# Fitting an antibody to a nematode galectin

The starting design is an antibody Fv that sits against the β-strands of a galectin from Caenorhabditis remanei, possibly one domain of the full protein. All structures and outcomes here are computed, not measured: each change in binding is a structure prediction model's assessment of that variant's interface.

Target: MFLFFVFFSIFFEIHGKGISYPFSDNKLPRVVVLPQDNEKEPNTFIKEIDLEIGSEIQVVAYYSNRFELEILCSNVLACRPLHISIRPQEDAFVFNSMFQNGLFDIEERRKLVISKLSLFRFNIHIRENGYEVVLNDYWYKFYSHRMDFKLGTQFRVIGLVDVTEYAFFKTPE

Starting design: VH: EVQLVESGGGLVKPGGSLKLSCAASGFTLGIYTMSWVRQSPEKRLEWVAEVKAFETKGYYPDTLTGRFTISRDNAKNTLYLEMTSLRSEDTAMYYCASLESFKEYWGQGTLVTVSA VL: DIVMTQSPSSLAVSVGEKVTMSCRSSQSLLDEDGGINLLAWFQQKPGQSPKMLIYWASRRDSGVPDRFTGSGSGTDFTLTISSVQAEDLAVYYCKQKLSPQTFGGGTKLEIK

This is the structural model for those sequences.
């Protein structure tokens, strides 16, 4: 976190780099600028989360190759209530869940609609029946819960991806 | 707190030009789709212009293409609408809107009156 | 362009009555991949800007009273006010977001 503070000042004025802030009534920071080098945490972004119905995760990022957005269970449980894999070589978004036995379930696939090295925004809304996933205000997917989402304690973005902004919101239902 | 504040409206003669501004606060304008919507004196609502999140290209109804230009300045967190060759039917209240997937925030509007 | 048709154009009711108004689209607004109807309802009180009430046909925006209910799917949508209050005097608009956004003509609600 403190390393991002130093880079934040430099990047926002010259090269730019996003910041993250959870639990905000307002939207993300005002300026988004693509970084020019690979000095940031290159492959893993993790945040602790406390999910309830009406929770929302927002991520702004860009990618150069395959990456995943995931909700993880605890360190002692191998499950992943939500797994979204962005696979440019397959031209697909792949949605799944991993059960406590370490096995994925049946995939739900959609055509990839985000370009490499271009900024995008994911919004993941926790609903009673599943996740409402939104990309850039114009692409939507519903993904039914396949396990208790309250088992999810961490949000992770991992792969050839750079997260520039992050927010976590709660909206009363 | 999220706010959108429009300005730059006024009285203009037919064939004239105006540039409307929409100052955003409480959020980063450039990561959301932004639009202009106008309301005629007859209370009809009409979409006028849109710029999508992370893009600079404007989208317009065919009837307004070439006369209206939407743009934004991310450093100032401000959206613009340049209007040229104005006609009396362009008389309306012009609203700025932030178009998130399920939430929309509208400003209070700025009045444009086109008359001789 | 997707044409949005609202009916009635106006109505008048007494406080406490139930109100139902209709919005019909020329094309289905259902996003089959997401299972979401891309329809919103807006309220415009006299002298104010439009404010969102309902998104995705049936989800109330934050702070919207429970008496407002959106329903319907595909091409036919309804806004219901279960027990009208004096402050509900407004024009109500539906809007689609499947293609370049378009609005219905509005339904004016008056309080007797």
């Amino acid at each position: 976190m403190f390393l991002f503070f130093v880079f934040f000042s430099i990047f926002f004025e010259i090269h730019g780099k996003g910041i993250s802030y959870p639990f905000s009534d307002n939207k993300l920071p005002r300026v988004v600028v693509l970084p020019q080098d690979n000095e940031k945490e290159p492959n893993t972004f993790i945040k602790e989360i406390d999910l309830e119905i009406g929770s929302e995760i927002q991520v702004v990022a860009y990618y150069s190759n395959r990456f995943e957005l995931e909700i993880l269970c605890s360190n002692v449980l191998a499950c992943r209530p939500l797994h979204i894999s962005i696979r440019p070589q397959e031209d697909a978004f792949v949605f799944n869940s991993m059960f406590q036995n370490g096995l994925f379930d049946i995939e739900e696939r959609r055509k990839l609609v985000i370009s490499k090295l271009s900024l995008f925004r994911f919004n993941i809304h926790i609903r009673e029946n599943g996740y409402e996933v939104v990309l850039n205000d114009y692409w939507y997917k519903f993904y039914s819960h396949r396990m208790d989402f309250k088992l999810g304690t961490q949000f992770r973005v991992i792969g050839l991806v750079d997260v520039t902004e992050y927010a976590f919101f709660k909206t009363p239902e | 707190e999220v706010q959108l504040v429009e300005s730059g409206g006024g009285l203009v003669k037919p064939g004239g030009s105006l540039k409307l501004s929409c100052a955003a606060s409480g959020f980063t304008l450039g990561i959301y789709t932004m639009s202009w919507v106008r309301q005629s004196p007859e209370k009809r609502l009409e979409w006028v212009a849109e710029v999508k999140a992370f893009e600079t290209k404007g989208y317009y109804p065919d009837t307004l293409t070439g006369r209206f230009t939407i743009s934004r300045d991310n450093a100032k967190n401000t959206l613009y609408l340049e209007m040229t060759s104005l006609r009396s039917e362009d008389t309306a209240m012009y609203y700025c809107a932030s178009l998130e997937s399920f939430k929309e925030y509208w400003g209070q509007g700025t009045l444009v009156t086109v008359s001789a | 362009d997707i044409v949005m048709t609202q009916s009635p154009s106006s109505l008048a009711v007494s406080v406490g009555e139930k109100v139902t108004m209709s919005c019909r689209s020329s094309q289905s607004l259902l996003d089959e991949d997401g299972g979401i109807n891309l329809l919103a309802w807006f309220q415009q009180k006299p002298g104010q800007s439009p404010k969102m009430l309902i998104y995705w046909a049936s989800r109330r925006d934050s702070g919207v009273p429970d008496r407002f209910t959106g329903s319907g799917s595909g091409t036919d949508f309804t806004l219901t006010i279960s027990s009208v209050q004096a402050e509900d005097l407004a024009v109500y608009y539906c809007k689609q977001k499947l293609s370049p956004q378009t609005f219905g003509g509005g339904t004016k609600l008056e309080i007797k």

Numbering runs sequentially along each chain. Antibody residues carry HC or LC, for heavy or light chain, and residues without a prefix belong to the target.

HC F54 lies on V60, L119, F120, R121 and N136, with HC I31 and HC Y32 also meeting R121. HC S101 and HC F102 reach V134 and H125, while LC I36, LC L38 and LC W56 gather around Y140. Each trial is made from, and compared with, the best design so far, called the reference.

## The CDR3 loops and the patch around V60

Trial 1 pairs HC E100→R with LC K97→R. The glutamate sits close to another acid, E56, and the lysine only grazes D137 and Y140. Predicted affinity increases, and the double mutant becomes the reference. In a shifted pose, HC R100 forms a salt bridge with E56 and rests against F169, while LC R97 makes no lasting contact. Turning repulsion into attraction is the likely explanation, though this trial cannot separate the two mutations.

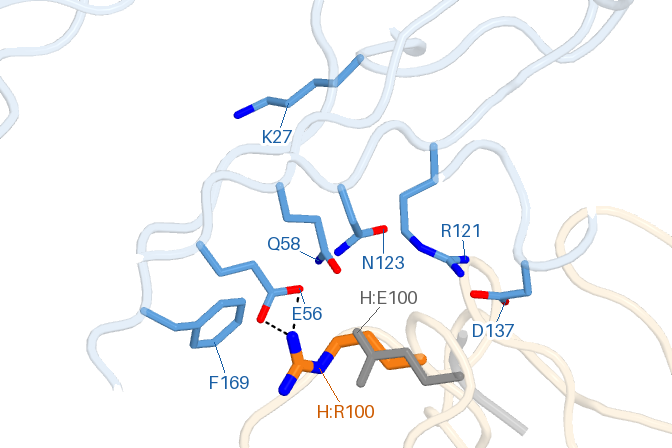
HC E100→R near E56, Q58 and F169, with the old side chain in gray, the new one in orange and target residues in blue. The close-ups each come from a single predicted structure, whose polar contacts are dashed; the text counts only contacts that most of the models share.

Trial 2, HC F54→M, replaces the ring lying across V60, L119, F120 and R121. The variant is predicted to bind worse. Methionine keeps the other contacts but loses V60 as the pose moves. A slim, flexible chain probably covers this largely nonpolar patch less well than a flat ring.

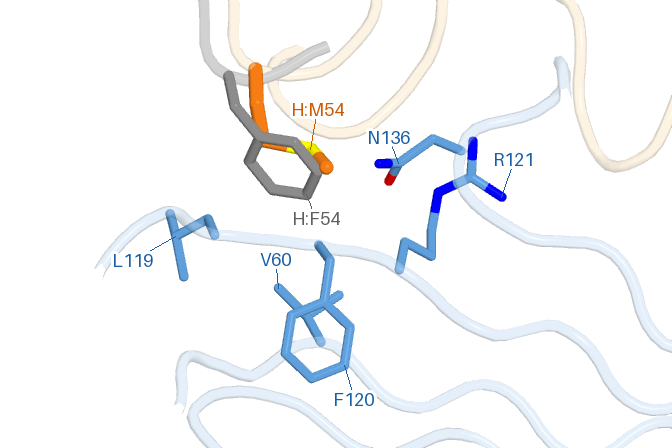
HC F54→M with V60, L119, F120 and R121.

## The edge at R127 and E132

Trial 3 combines HC L99→V and LC R59→H. The leucine leans on D137, and the arginine forms a salt bridge with E132 while lying near the positive R127. Predicted affinity is essentially unchanged, so the reference stays. Valine still reaches D137, and histidine hydrogen-bonds to E132.

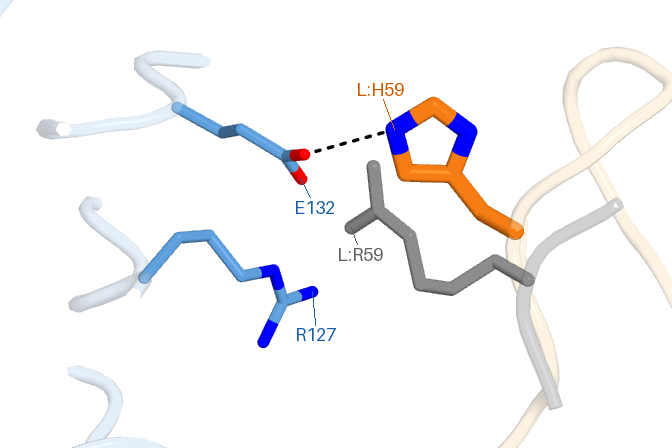
LC R59→H beside R127 and E132.

Trial 4 changes that same arginine between E132 and R127 on its own, with LC R59→Y. The predicted effect is neutral, and the mutation is not kept. Tyrosine also hydrogen-bonds to E132. Both replacements give up a salt bridge but remove a repulsion, and these effects may roughly cancel.

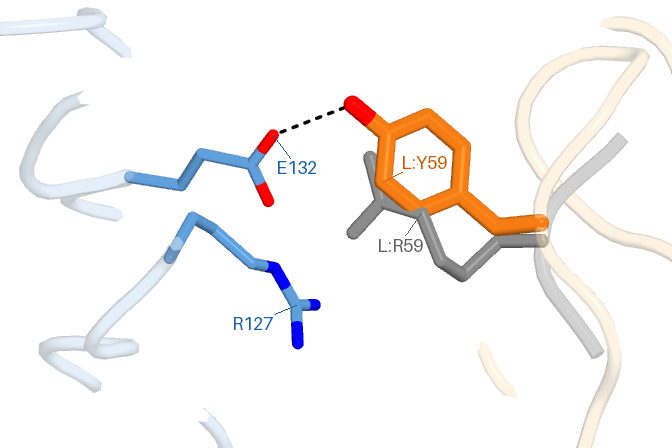
LC R59→Y beside R127 and E132.

## Heavy-chain CDR1 and CDR2

In trial 5, HC T33→R lengthens a residue that only brushes D137. The result is a predicted loss. Arginine forms no salt bridge with the aspartate, and the pose shifts, parting HC I31 from V60 and reducing HC Y32's contact with Q58. The long side chain may simply not fit here.

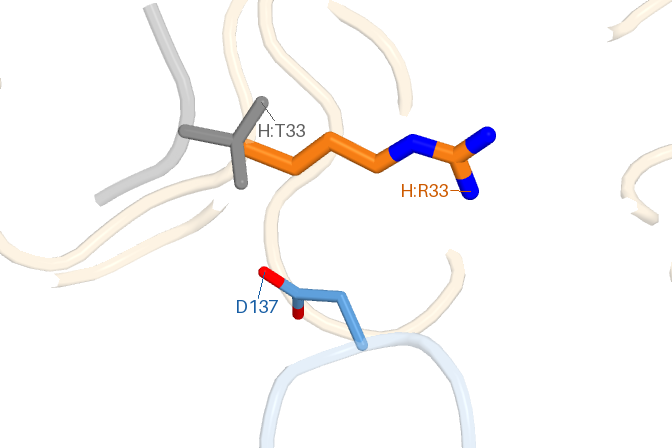
HC T33→R next to D137.

Trial 6, HC F54→Y, adds a hydroxyl to the ring covering V60, L119, F120 and R121. Predicted affinity decreases sharply. Tyrosine holds only L119 and F120, and HC I31 also leaves V60. Burying a hydroxyl takes room and a hydrogen-bond partner, which this patch may not offer. Both substitutions at this position lose V60, suggesting a close match to phenylalanine.

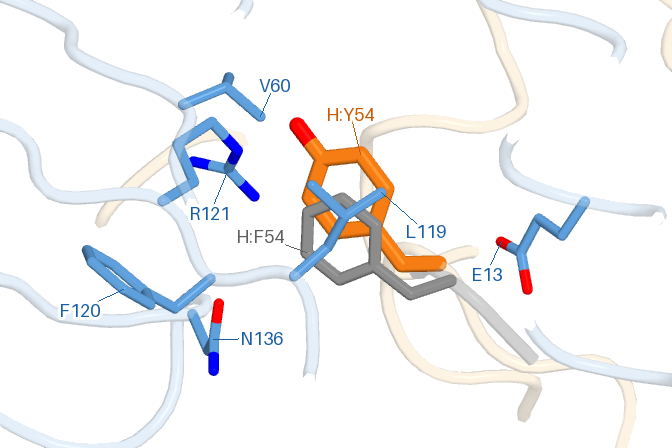
HC F54→Y with V60, L119, F120, R121 and N136.

Trial 7 is HC I31→E, at a residue that touches V60 and hydrogen-bonds to R121 through its backbone. The variant is predicted to bind about as well as the reference, which stays. Glutamate loses V60 and lies near the acidic E165, but the backbone bond survives. That bond may matter more than the side chain, or new contacts from HC R100 to Q58 and HC F102 to Y140 may compensate.

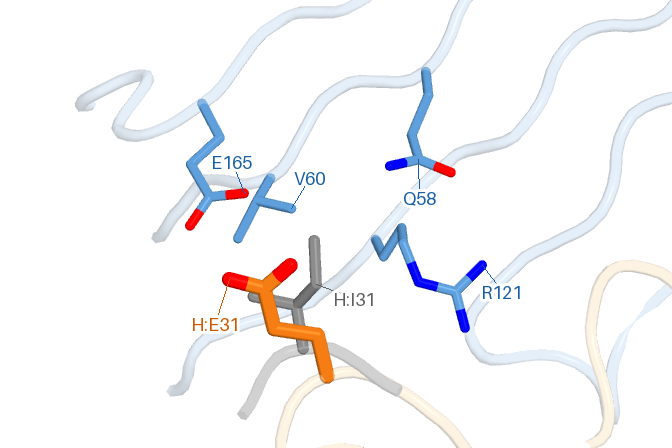
HC I31→E among Q58, V60, R121 and E165.

## Around Y138 and Y140

Trial 8, LC W56→N, removes a large ring that rests on V134 and Y140. This is expected to enhance affinity, and the variant becomes the reference. Asparagine itself only skims E132, but the interface rearranges: HC F102 leaves D137 and meets Y140, HC T33 hydrogen-bonds to D137, and LC R59 settles against R127. The tryptophan's bulk may have kept its neighbors from seating well.

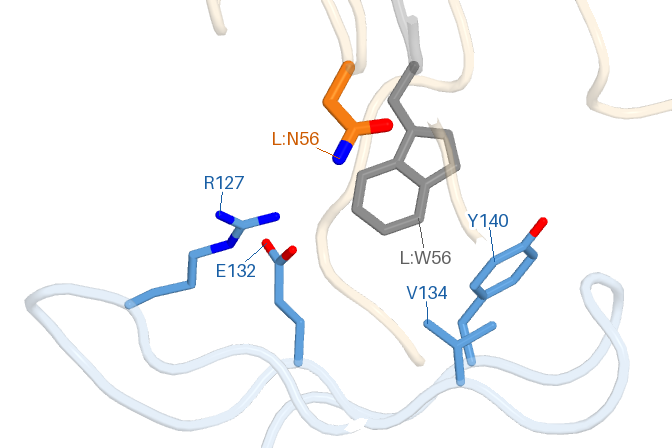
LC W56→N with R127, E132, V134 and Y140.

Trial 9 makes HC K52→R, where the lysine has no consistent partner on the target. The predicted effect is positive, and this mutation is carried forward too. Arginine lies against Y138, which also gains contact with HC T33 and a hydrogen bond from HC E50. HC T33 adds a backbone bond to D137, while HC S101 loses V134. Arginine's flat guanidinium group suits aromatic rings, and it plausibly helps organize the residues around Y138.

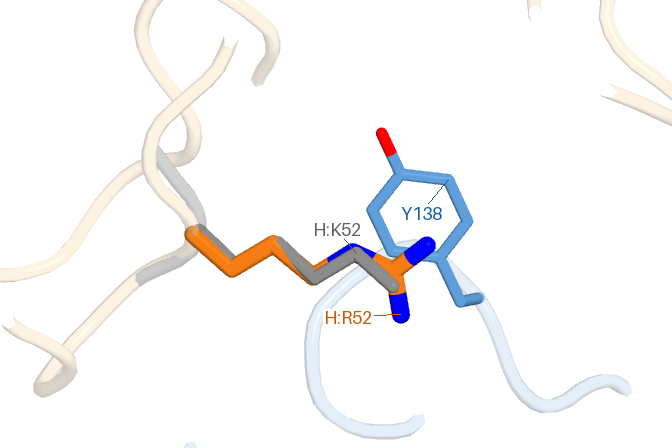
HC K52→R beside Y138.

Trial 10 joins HC G30→F to LC R97→N. The glycine makes no regular contact, whereas the arginine by now hydrogen-bonds to Y140 and the backbone of D137. Predicted affinity holds about level, and neither mutation is kept. Phenylalanine just brushes L119, asparagine just brushes Y138, and HC T33 loses its backbone bond to D137. Either the lost bonds contribute little or the two mutations offset each other.

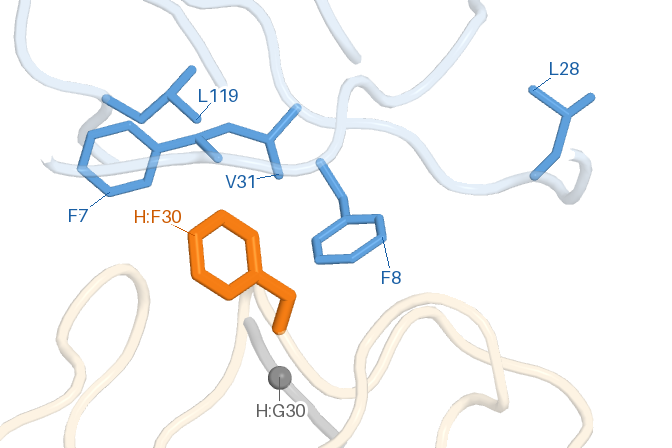
HC G30→F with L28, V31 and L119.

## Light-chain CDR1 and the floor at H125

Trial 11, LC D33→V, alters a residue that forms a salt bridge with R110 and a backbone-to-backbone hydrogen bond with F142. A large predicted loss follows. Valine keeps neither interaction, and in the shifted pose HC T33 leaves Y138 and HC F102 leaves H125. The aspartate appears to anchor this loop in a way that supports the heavy chain as well.

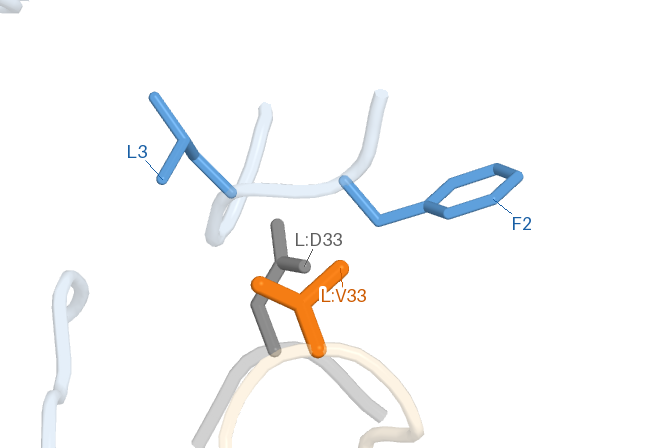
LC D33→V, with the old binder laid onto the new pose and target residues F2 and L3 drawn.

Trial 12 adds a methyl group with HC S101→T. The serine sits against N123 and hydrogen-bonds to H125 and, through its backbone, to D137. The variant is predicted to bind far worse. Threonine keeps those interactions and adds packing against H125 and V134, but the pose moves. LC D31 and LC I36 come off Y140, and LC D33 loses its bond to F142. The methyl probably acts as a wedge in a tight spot, costing more elsewhere than it gains locally.

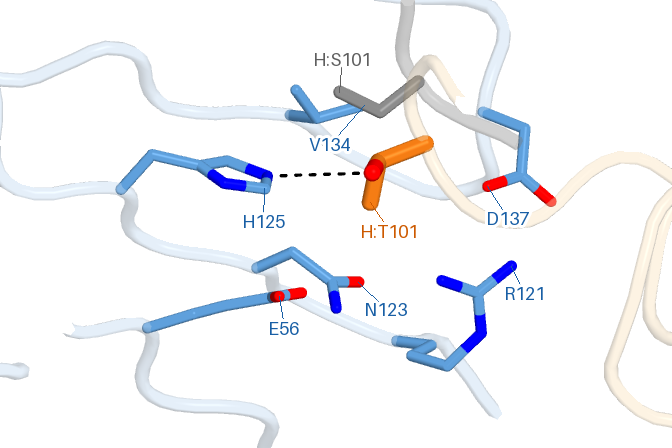
HC S101→T among N123, H125, V134 and D137.

## The CDR1 and CDR2 loops at the rim

Trial 13 brings together HC T28→L and HC Y32→Q. The threonine has no stable contact in this reference, while the tyrosine lies against Q58 and R121 and hydrogen-bonds to Q58. The pair is expected to reduce affinity. Leucine only grazes E165, glutamine only grazes R121 and D137, and the light chain again loses contacts with Y140 and F142. Removing the tyrosine is the likelier cause, though it is not tested alone.

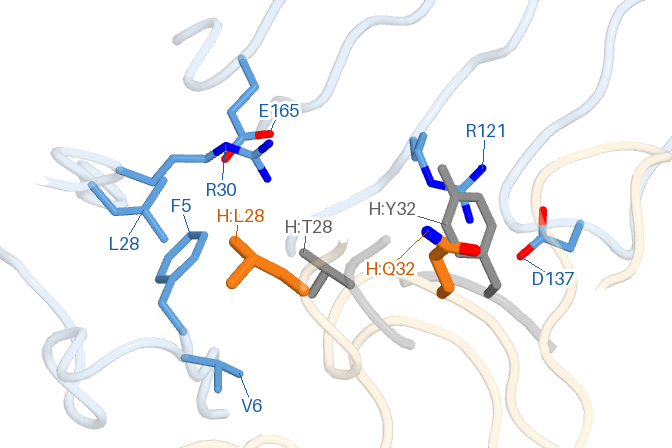
HC Y32→Q and HC T28→L with L28, R121, D137 and E165.

Trial 14, LC N56→G, removes a side chain that makes only light contact with E132. Predicted affinity decreases. Glycine has no lasting contact, LC D31 loses Y140, and LC D33 loses F142. Since the predictions put asparagine above both tryptophan and glycine, a modest side chain may support the loop without crowding it.

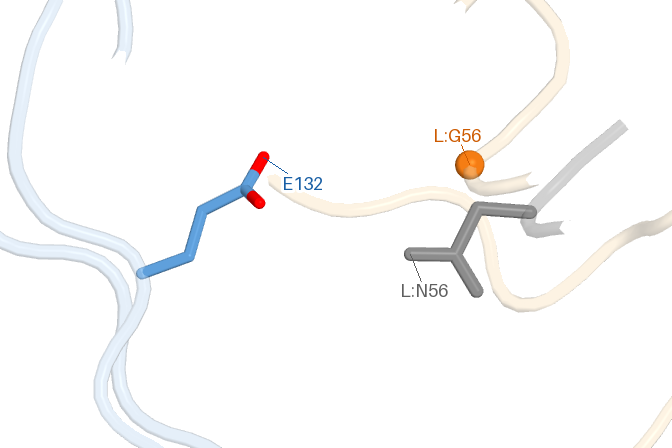
LC N56→G near E132.

Trial 15 makes HC G26→F and HC G30→S, replacing glycines that have no steady partner on the target. The predicted effect is negative. Neither new residue engages the target, yet the pose shifts and the same LC D31 and LC D33 contacts disappear. Direct contacts do not explain this, though replacing a glycine can alter a loop's shape.

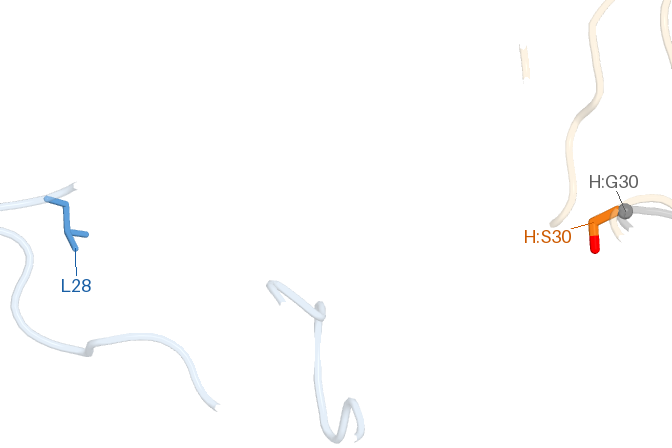
HC G30→S near L28.

## The whole interface

The best design is the reference set in trial 9, carrying HC K52→R, HC E100→R, LC W56→N and LC K97→R. It is predicted to bind far better than the start, and its interface is modelled with confidence.

Final design: VH: EVQLVESGGGLVKPGGSLKLSCAASGFTLGIYTMSWVRQSPEKRLEWVAEVRAFETKGYYPDTLTGRFTISRDNAKNTLYLEMTSLRSEDTAMYYCASLRSFKEYWGQGTLVTVSA VL: DIVMTQSPSSLAVSVGEKVTMSCRSSQSLLDEDGGINLLAWFQQKPGQSPKMLIYNASRRDSGVPDRFTGSGSGTDFTLTISSVQAEDLAVYYCKQRLSPQTFGGGTKLEIK

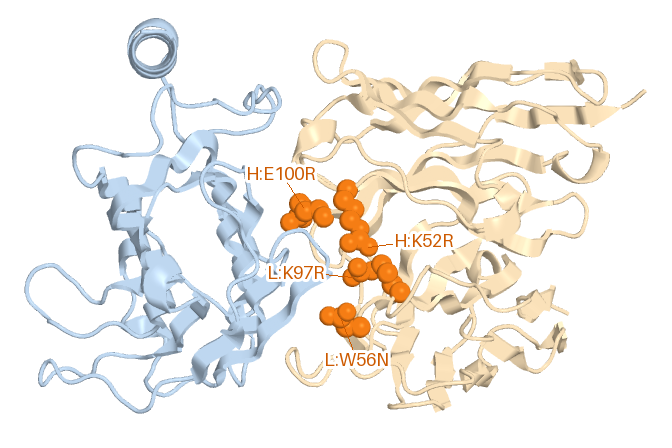
The final complex, with the target in pale blue, the binder in pale orange and side chains that differ from the start as orange spheres.

## What this galectin wants from a binder

The predictions favor phenylalanine at HC 54 over V60, L119, F120 and R121, a small serine at HC 101 beside N123 and H125, and aspartate at LC 33 to meet R110 and F142. They also favor arginine at HC 52 against Y138, with a compact threonine nearby at HC 33. A modest polar residue at LC 56 appears to leave HC F102 room to reach Y140. Arginine at HC 100 facing E56 and tyrosine at HC 32 facing Q58 look favorable too, although both are tested only in paired mutations.

LC 59 and HC 31 tolerate the substitutions tried. The changes to avoid, by these predictions, are extra bulk at HC 33 or HC 101, a hydroxyl on the HC 54 ring, loss of the LC 33 acid, and either size extreme at LC 56. Many of the predicted losses also pull light-chain CDR1 off Y140 and F142, so a new local contact should always be weighed against what moves elsewhere.